The target is the putative toxin Doc from Sphingomonas.

Target sequence: MVAEPIWLSADDVREIHDDQIAVFGGLPGEKDFGLIESAVHAPVNLYLYQGESDVLRLGVHLCHALVRNHGFLDGNKRTAAVAMIEFVAINGYLLMVPDDDAEQPILGRWVEAITAGDLSEAQLYARLAGFMRAIAG

Starting binder sequence: SRRTEELAERLIERIERLRREIRSGDPSKSVRREMRRAIRKLIFIAMRGFFAWFSGDFSFAFRRFRAA

Predicted complex (target, then binder):
Amino acid sequence: MVAEPIWLSADDVREIHDDQIAVFGGLPGEKDFGLIESAVHAPVNLYLYQGESDVLRLGVHLCHALVRNHGFLDGNKRTAAVAMIEFVAINGYLLMVPDDDAEQPILGRWVEAITAGDLSEAQLYARLAGFMRAIAG
Amino acid sequence: SRRTEELAERLIERIERLRREIRSGDPSKSVRREMRRAIRKLIFIAMRGFFAWFSGDFSFAFRRFRAA
Repeated sequence: MVAEPIWLSADDVREIHDDQIAVFGGLPGEKDFGLIESAVHAPVNLYLYQGESDVLRLGVHLCHALVRNHGFLDGNKRTAAVAMIEFVAINGYLLMVPDDDAEQPILGRWVEAITAGDLSEAQLYARLAGFMRAIAG
Repeated sequence: SRRTEELAERLIERIERLRREIRSGDPSKSVRREMRRAIRKLIFIAMRGFFAWFSGDFSFAFRRFRAA
């Protein structure tokens, strides 16, 4: 039996956001905290009602929900990317995406593409799957 | 380097212990924060400043984060 994922809370996501703003800049604050709460429940609902247990698919769904819901004033894309990485890490995997451009890293371009509707969740999953590495083997 | 590998191994061990604590349903009030801090340190070691994507004004901060 596959154990239920450890979920990020809305407060976890707010801490990620606040850390990103504090270190790298941007406007602090939330447009609507309820939009963040709704986003963190999206992967929980996918697991419970659609039977999805793939940690990366759940992480991609979280990322997409966070950018779609746009609950922060600034830093929604950064927060979504880091939340996805921290989610798969808390569940036992490092997402080892290459860093090919210091100004526009490839993950940032992909998150921008999913935000714009130019990349689907399935396409993002397919691009990321080869970079998953189990922490403990 | 060897020192970096040893730090990563200790962080992995800490993360696995904290995961078990969270799953037991009786974590201390700071266990989630400790877990997230350990994960951020491991990611920083493994991925070299991955956390700083956004438009051009922050590319300097991204390079500075990677260098540290």

Every structure and binding outcome described here was computed, and none was measured.

The binder received the swap F50G, and the predicted outcome for binding was no change. In the starting design, which remained the parent, Phe50 of helix 3 lay against the target's Ile85 and Leu107. Glycine, having no side chain, made no lasting contact. The binder settled into a different pose, so the tie said little about the ring's value in the original one.

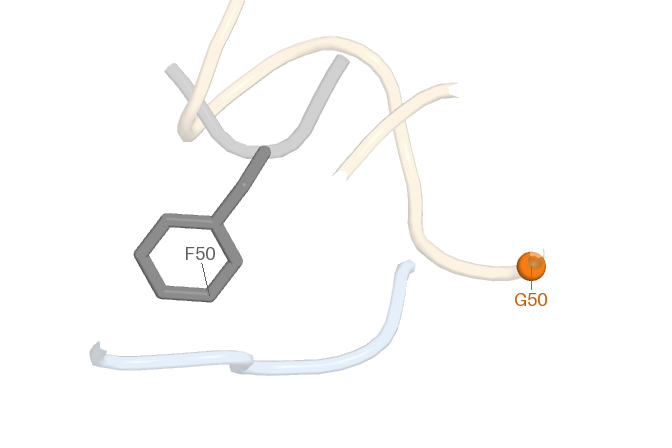
F50G, with the old binder overlaid on the new pose, the old side chain gray and the new residue orange; target residues, blue in these close-ups, are too distant to appear. Dashes in these pictures mark polar contacts in a single prediction; the description keeps to bonds found in a majority of the models.

When I39L+R66K was applied, binding was expected to persist unchanged. In helix 2, Ile39 had touched the target's Glu86, Ala89 and Ile90; leucine, similarly hydrophobic, kept the latter two. Binder Lys66 reached the target's Arg78, whereas arginine had no regular partner. Gains and losses in the shifted pose apparently balanced, and the parent stayed.

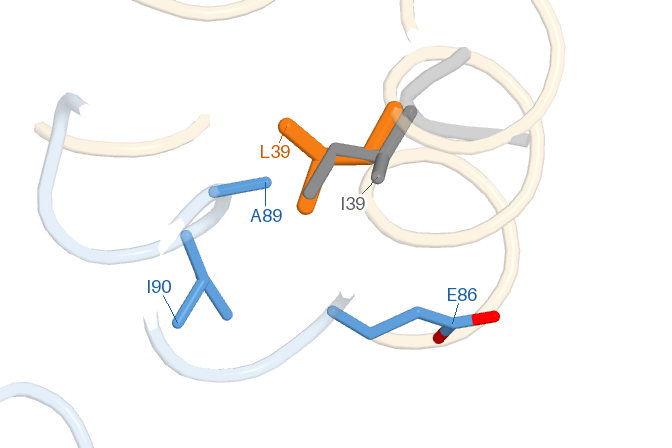
I39L beside the target's Glu86, Ala89 and Ile90.

The modelled interaction of the I39E+F54Q variant lost a great deal of strength against the parent, and no reliable pose emerged. Glutamate put a negative charge at a position facing the target's Glu86, Ala89 and Ile90, while glutamine replaced a helix 3 ring that had rested on the target's Arg78. Either loss of hydrophobic surface could have been responsible.

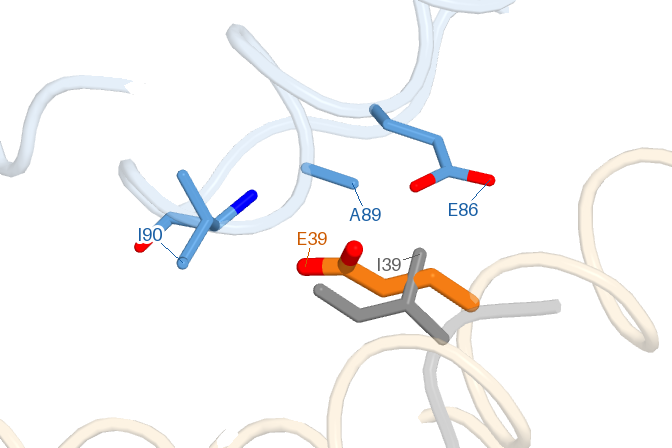
I39E with the target's Glu86, Ala89 and Ile90.

The swap R48P was made, and the predicted outcome was an improvement. Binder Arg48 had only grazed the target's Asp99, whereas proline sat against Asp100. Proline is often comfortable at the start of a helix, and here it may have steadied the entry to helix 3. The pose shifted, bringing the binder's Ile12 onto the target's Leu94. This variant became the parent.

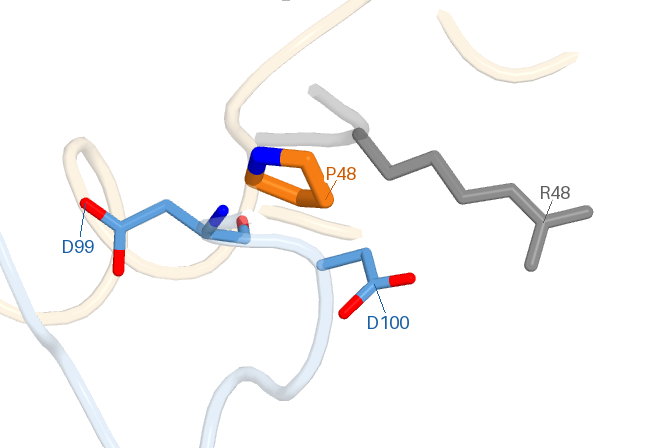
R48P near the target's Asp99 and Asp100, with the old binder overlaid on the new pose.

With F58Y applied, predicted binding held level. Phe58 of helix 4 had leaned on the target's loop residues Ala102 and Glu103, and tyrosine kept no consistent contact. That contact may have been worth little, or was offset by a new hydrogen bond from the binder's Arg23 to the target's Asn91. The swap was not kept.

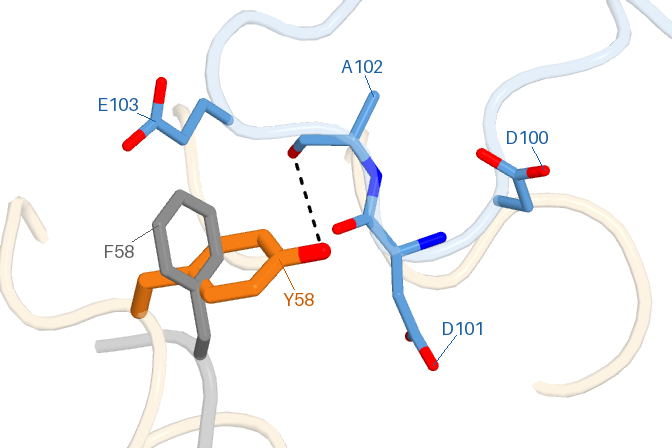
F58Y beside the target's loop from Asp100 to Glu103.

The F54H variant lost predicted strength against the parent. The binder's Phe54 had nestled among the target's Gln20, Phe24, Arg78 and Val82. Histidine, smaller and more polar, held none of them, and the pose moved. The site seemed to favor a hydrophobic ring, a reading consistent with the earlier variant carrying glutamine there.

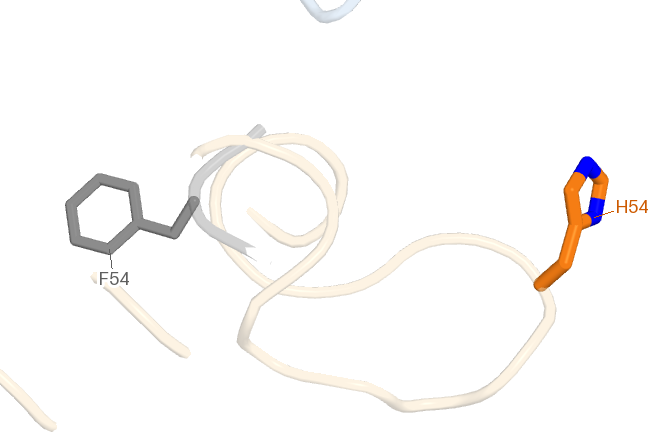
F54H, with the old binder overlaid on the new pose and no target residue near enough to draw.

The binder was given R23N+F50Y, and the computed result was a decline. In helix 1, asparagine still touched the target's Ile6 but lost arginine's hydrogen bond to the Glu4 backbone. Binder Phe50 had contacted the target's Ala81, Val82, Ile85, Asp99 and Leu107. In a shifted pose, tyrosine kept only Leu107 of these, moving to Val97 and Pro98 and hydrogen bonding to the Pro98 backbone. The cost could not be assigned to either swap alone.

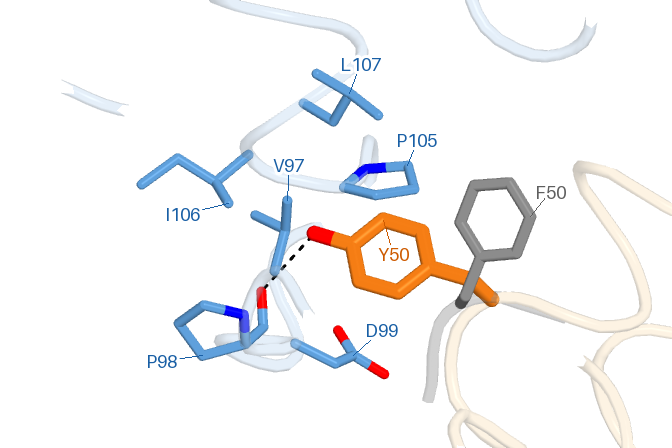
F50Y near the target's Val97, Pro98 and Leu107, with the old binder overlaid on the new pose.

When R64E was applied, binding was expected to stay about the same. Arg64 in helix 4 had no regular partner, and glutamate reached the target's Val23. Meanwhile the binder's Trp53 lost the target's Lys77 and Arg78. Reversing the charge at this apparently peripheral position brought no net benefit, and the parent was retained.

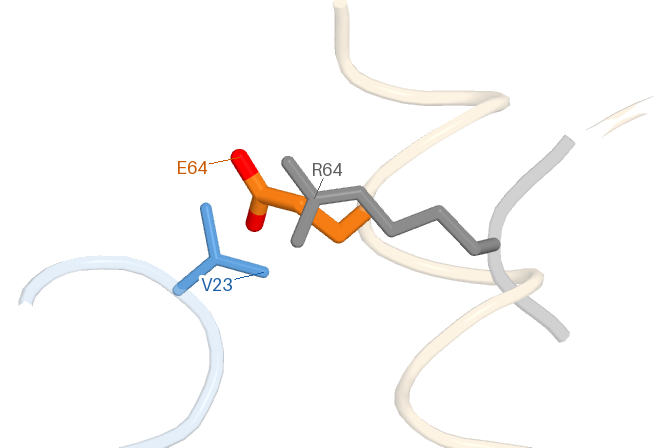
R64E next to the target's Val23.

The interaction modelled for the F50H variant was weaker than the parent's. Histidine left the target's hydrophobic Ala81, Val82, Ile85 and Leu107 for the loop from Val97 to Asp99, hydrogen bonding to the Val97 backbone as the pose shifted. As with tyrosine, a polar ring seemed to have traded good nonpolar packing for a less valuable hydrogen bond.

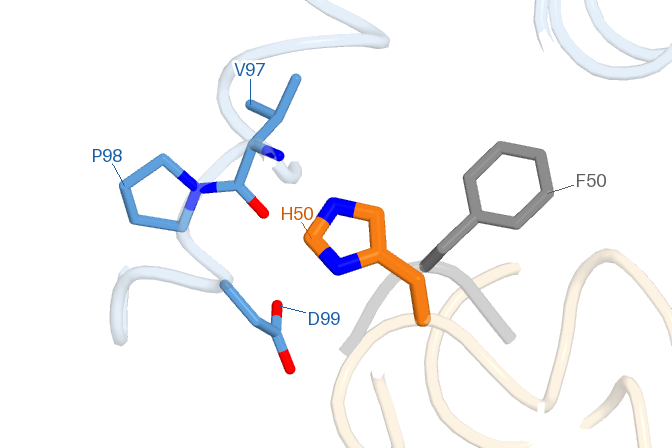
F50H by the target's Val97, Pro98 and Asp99, with the old binder overlaid on the new pose.

The pair R33P+G49E was introduced, and predicted binding declined. Proline in helix 2 gave up the salt bridge from the binder's Arg33 to the target's Glu15. Binder Gly49 had made a backbone-to-backbone hydrogen bond with the target's Asp99; glutamate lost it and touched Ala102 instead. Both losses were plausible causes, as was placing an acid beside an acidic loop.

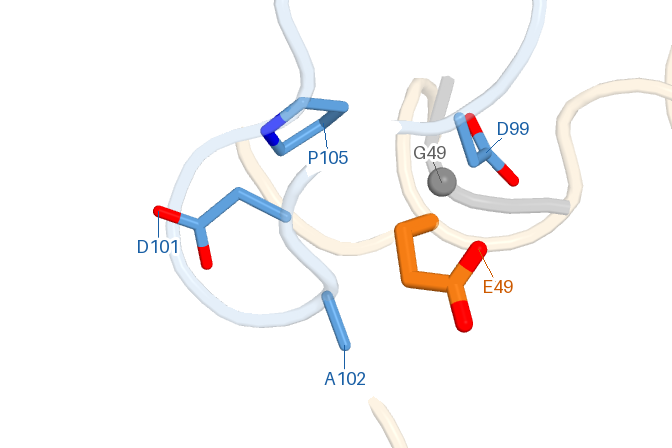
G49E with the target's Asp99, Asp101, Ala102 and Pro105.

When E16M was applied, the modelled interaction weakened. Glu16 of helix 1 had rested on the target's Ile135, and methionine kept that contact while adding Ala136. Elsewhere the binder's Phe50 lost the target's Asp99, but the contacts offered no clear explanation for the decline.

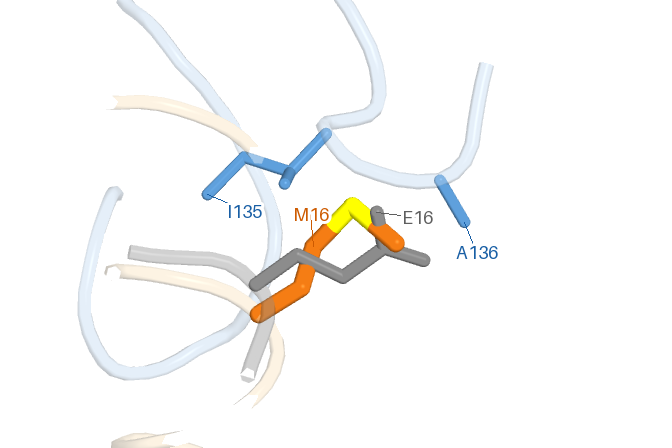
E16M beside the target's Ile135 and Ala136.

The W53F+S59T variant gained predicted strength over the parent and replaced it. Binder Trp53 had spanned the target's Lys77, Arg78, Pro105, Gly108, Val111 and Glu112, hydrogen bonding to Glu112. The smaller phenylalanine sat on Gln104, Pro105, Gly108 and Glu112, while neither serine nor threonine at binder position 59 engaged the target. The pose shifted, bringing the binder's Ile15 to the target's Leu94 and its Ile43 to Met96. A smaller ring may have allowed better seating, though neither swap was tested alone.

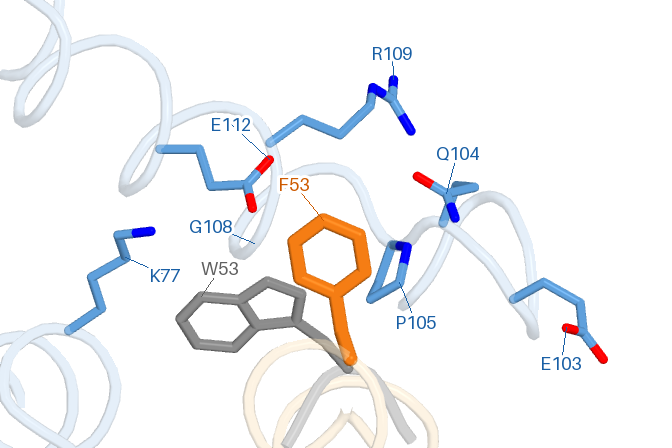
W53F among target residues including Gln104, Pro105, Gly108 and Glu112.

The swap M47Y was made, with no change in predicted binding. From the loop after helix 2, Met47 had touched the target's Met96, Val97 and Leu107. Tyrosine kept the latter two, added Ile85 and Asp99, and hydrogen bonded to the backbone of Leu95 and Val97. Helix 1 lost contacts, however, which may have cancelled the gain. The parent kept methionine.

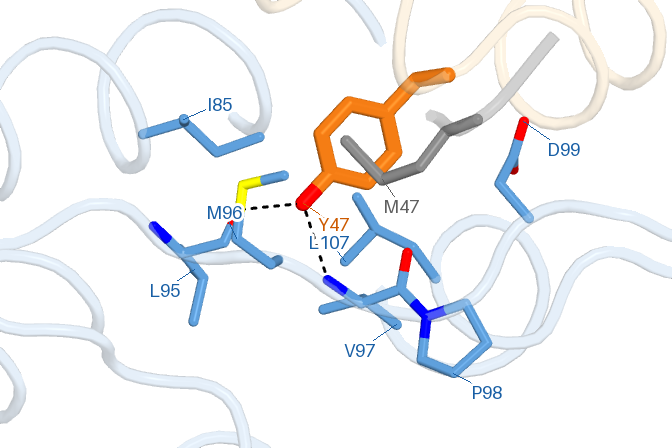
M47Y with the target's Ile85, Leu95, Val97, Asp99 and Leu107.

With F50W applied, binding was expected to weaken sharply. The binder's Phe50 now lay against the target's Ala81, Leu107 and Gly108. Tryptophan abandoned them for Ile85 and Val97, and the pose moved. The larger ring probably did not fit the space that phenylalanine had occupied.

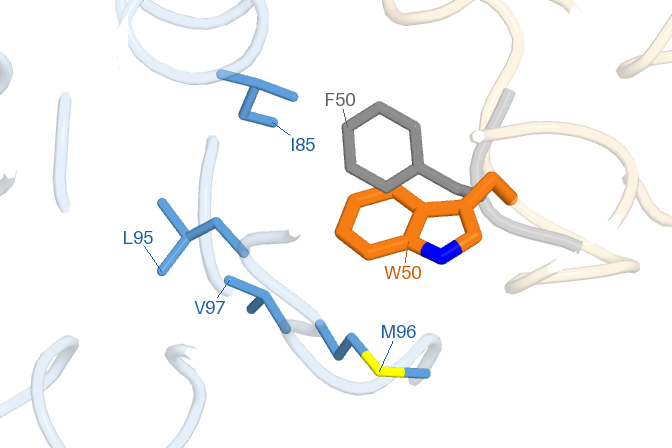
F50W near the target's Ile85 and Val97, with the old binder overlaid on the new pose.

The R32H variant gained modelled strength and became the parent. Arg32 of helix 2 had formed a salt bridge with the target's Asp12, whereas histidine lay against Ile6. The binder's Arg36 picked up packing against the target's Asp12 and Ile90. A compact ring may have suited this nonpolar spot, with a neighboring arginine still attending to the acid.

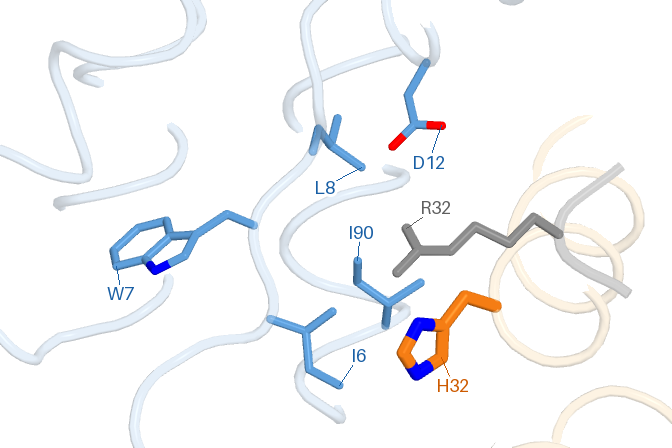
R32H with the target's Ile6, Trp7, Leu8, Asp12 and Ile90.

The binder received R19D, and the predicted outcome was an improvement. Arg19 in helix 1 had touched the target's Gly92 and Ile135; aspartate kept only Ile135. Helix 1 also let go of the target's Ala136 and Gly137, while the binder's Met35 gained Ala89 and its Ile39 gained Glu86. The shorter side chain may have let helix 2 settle, although aspartate's own contacts did not explain the gain. The swap was carried forward.

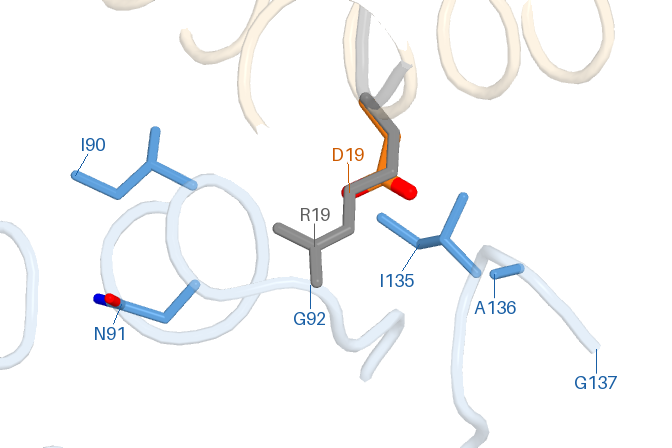
R19D near the target's Gly92, Ile135, Ala136 and Gly137.

When M47Q was applied, the computed interaction weakened. Binder Met47 had covered the target's Val97 and Leu107. Glutamine hydrogen bonded to the Val97 backbone and touched Asp99, but left Leu107. Since tyrosine had kept Leu107 and been tolerated, nonpolar contact there probably mattered more than a hydrogen bond.

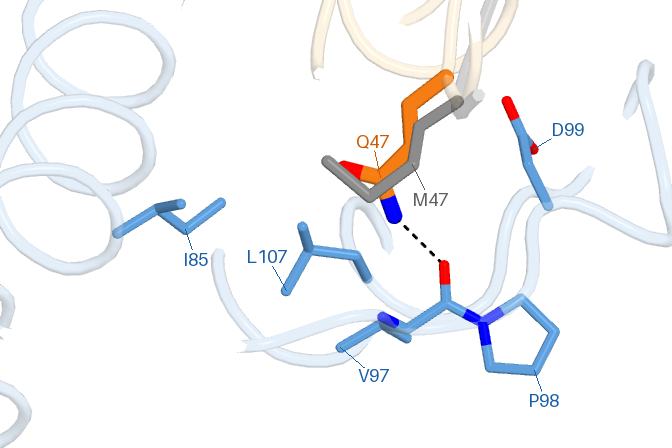
M47Q with the target's Val97, Asp99 and Leu107.

The best design overall carried R19D+R32H+R48P+W53F+S59T. It had a confidently modelled interface and was predicted to bind far better than the start.

Final binder sequence: SRRTEELAERLIERIERLDREIRSGDPSKSVHREMRRAIRKLIFIAMPGFFAFFSGDFTFAFRRFRAA

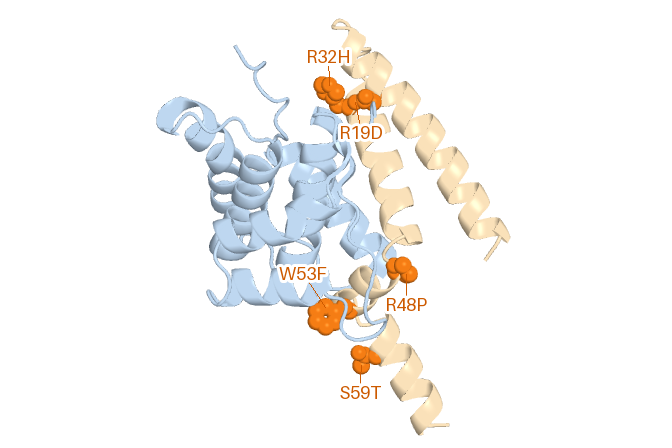
The final complex, with the target pale blue, the binder pale orange and the side chains that differ from the start as orange spheres.

The predictions favored a hydrophobic core with charged support. The binder's Met35, Ile39, Leu42, Ile43 and Met47 covered the target's Ile85, Ala89, Ile90, Leu94, Met96, Val97 and Leu107. Its phenylalanines at 50, 51, 53 and 54 spread over the target's Phe24, Arg78, Ala81, Val82 and the stretch from Gln104 to Glu112. Its Arg36, Arg37 and Arg40 paired with the target's acidic Asp12, Glu15, Asp19 and Glu86.

Around this core, the predictions favored proline at binder position 48, histidine at 32 and aspartate at 19, with Gly49 retaining a backbone hydrogen bond to the target's Asp99. They disfavored larger or more polar rings at binder position 50, histidine at 54, glutamine at 47 and methionine at 16. Glutamate at 39 or 49 also warranted caution, though each was tried only alongside another swap. Preserving nonpolar packing generally fared better than trading it for a new hydrogen bond.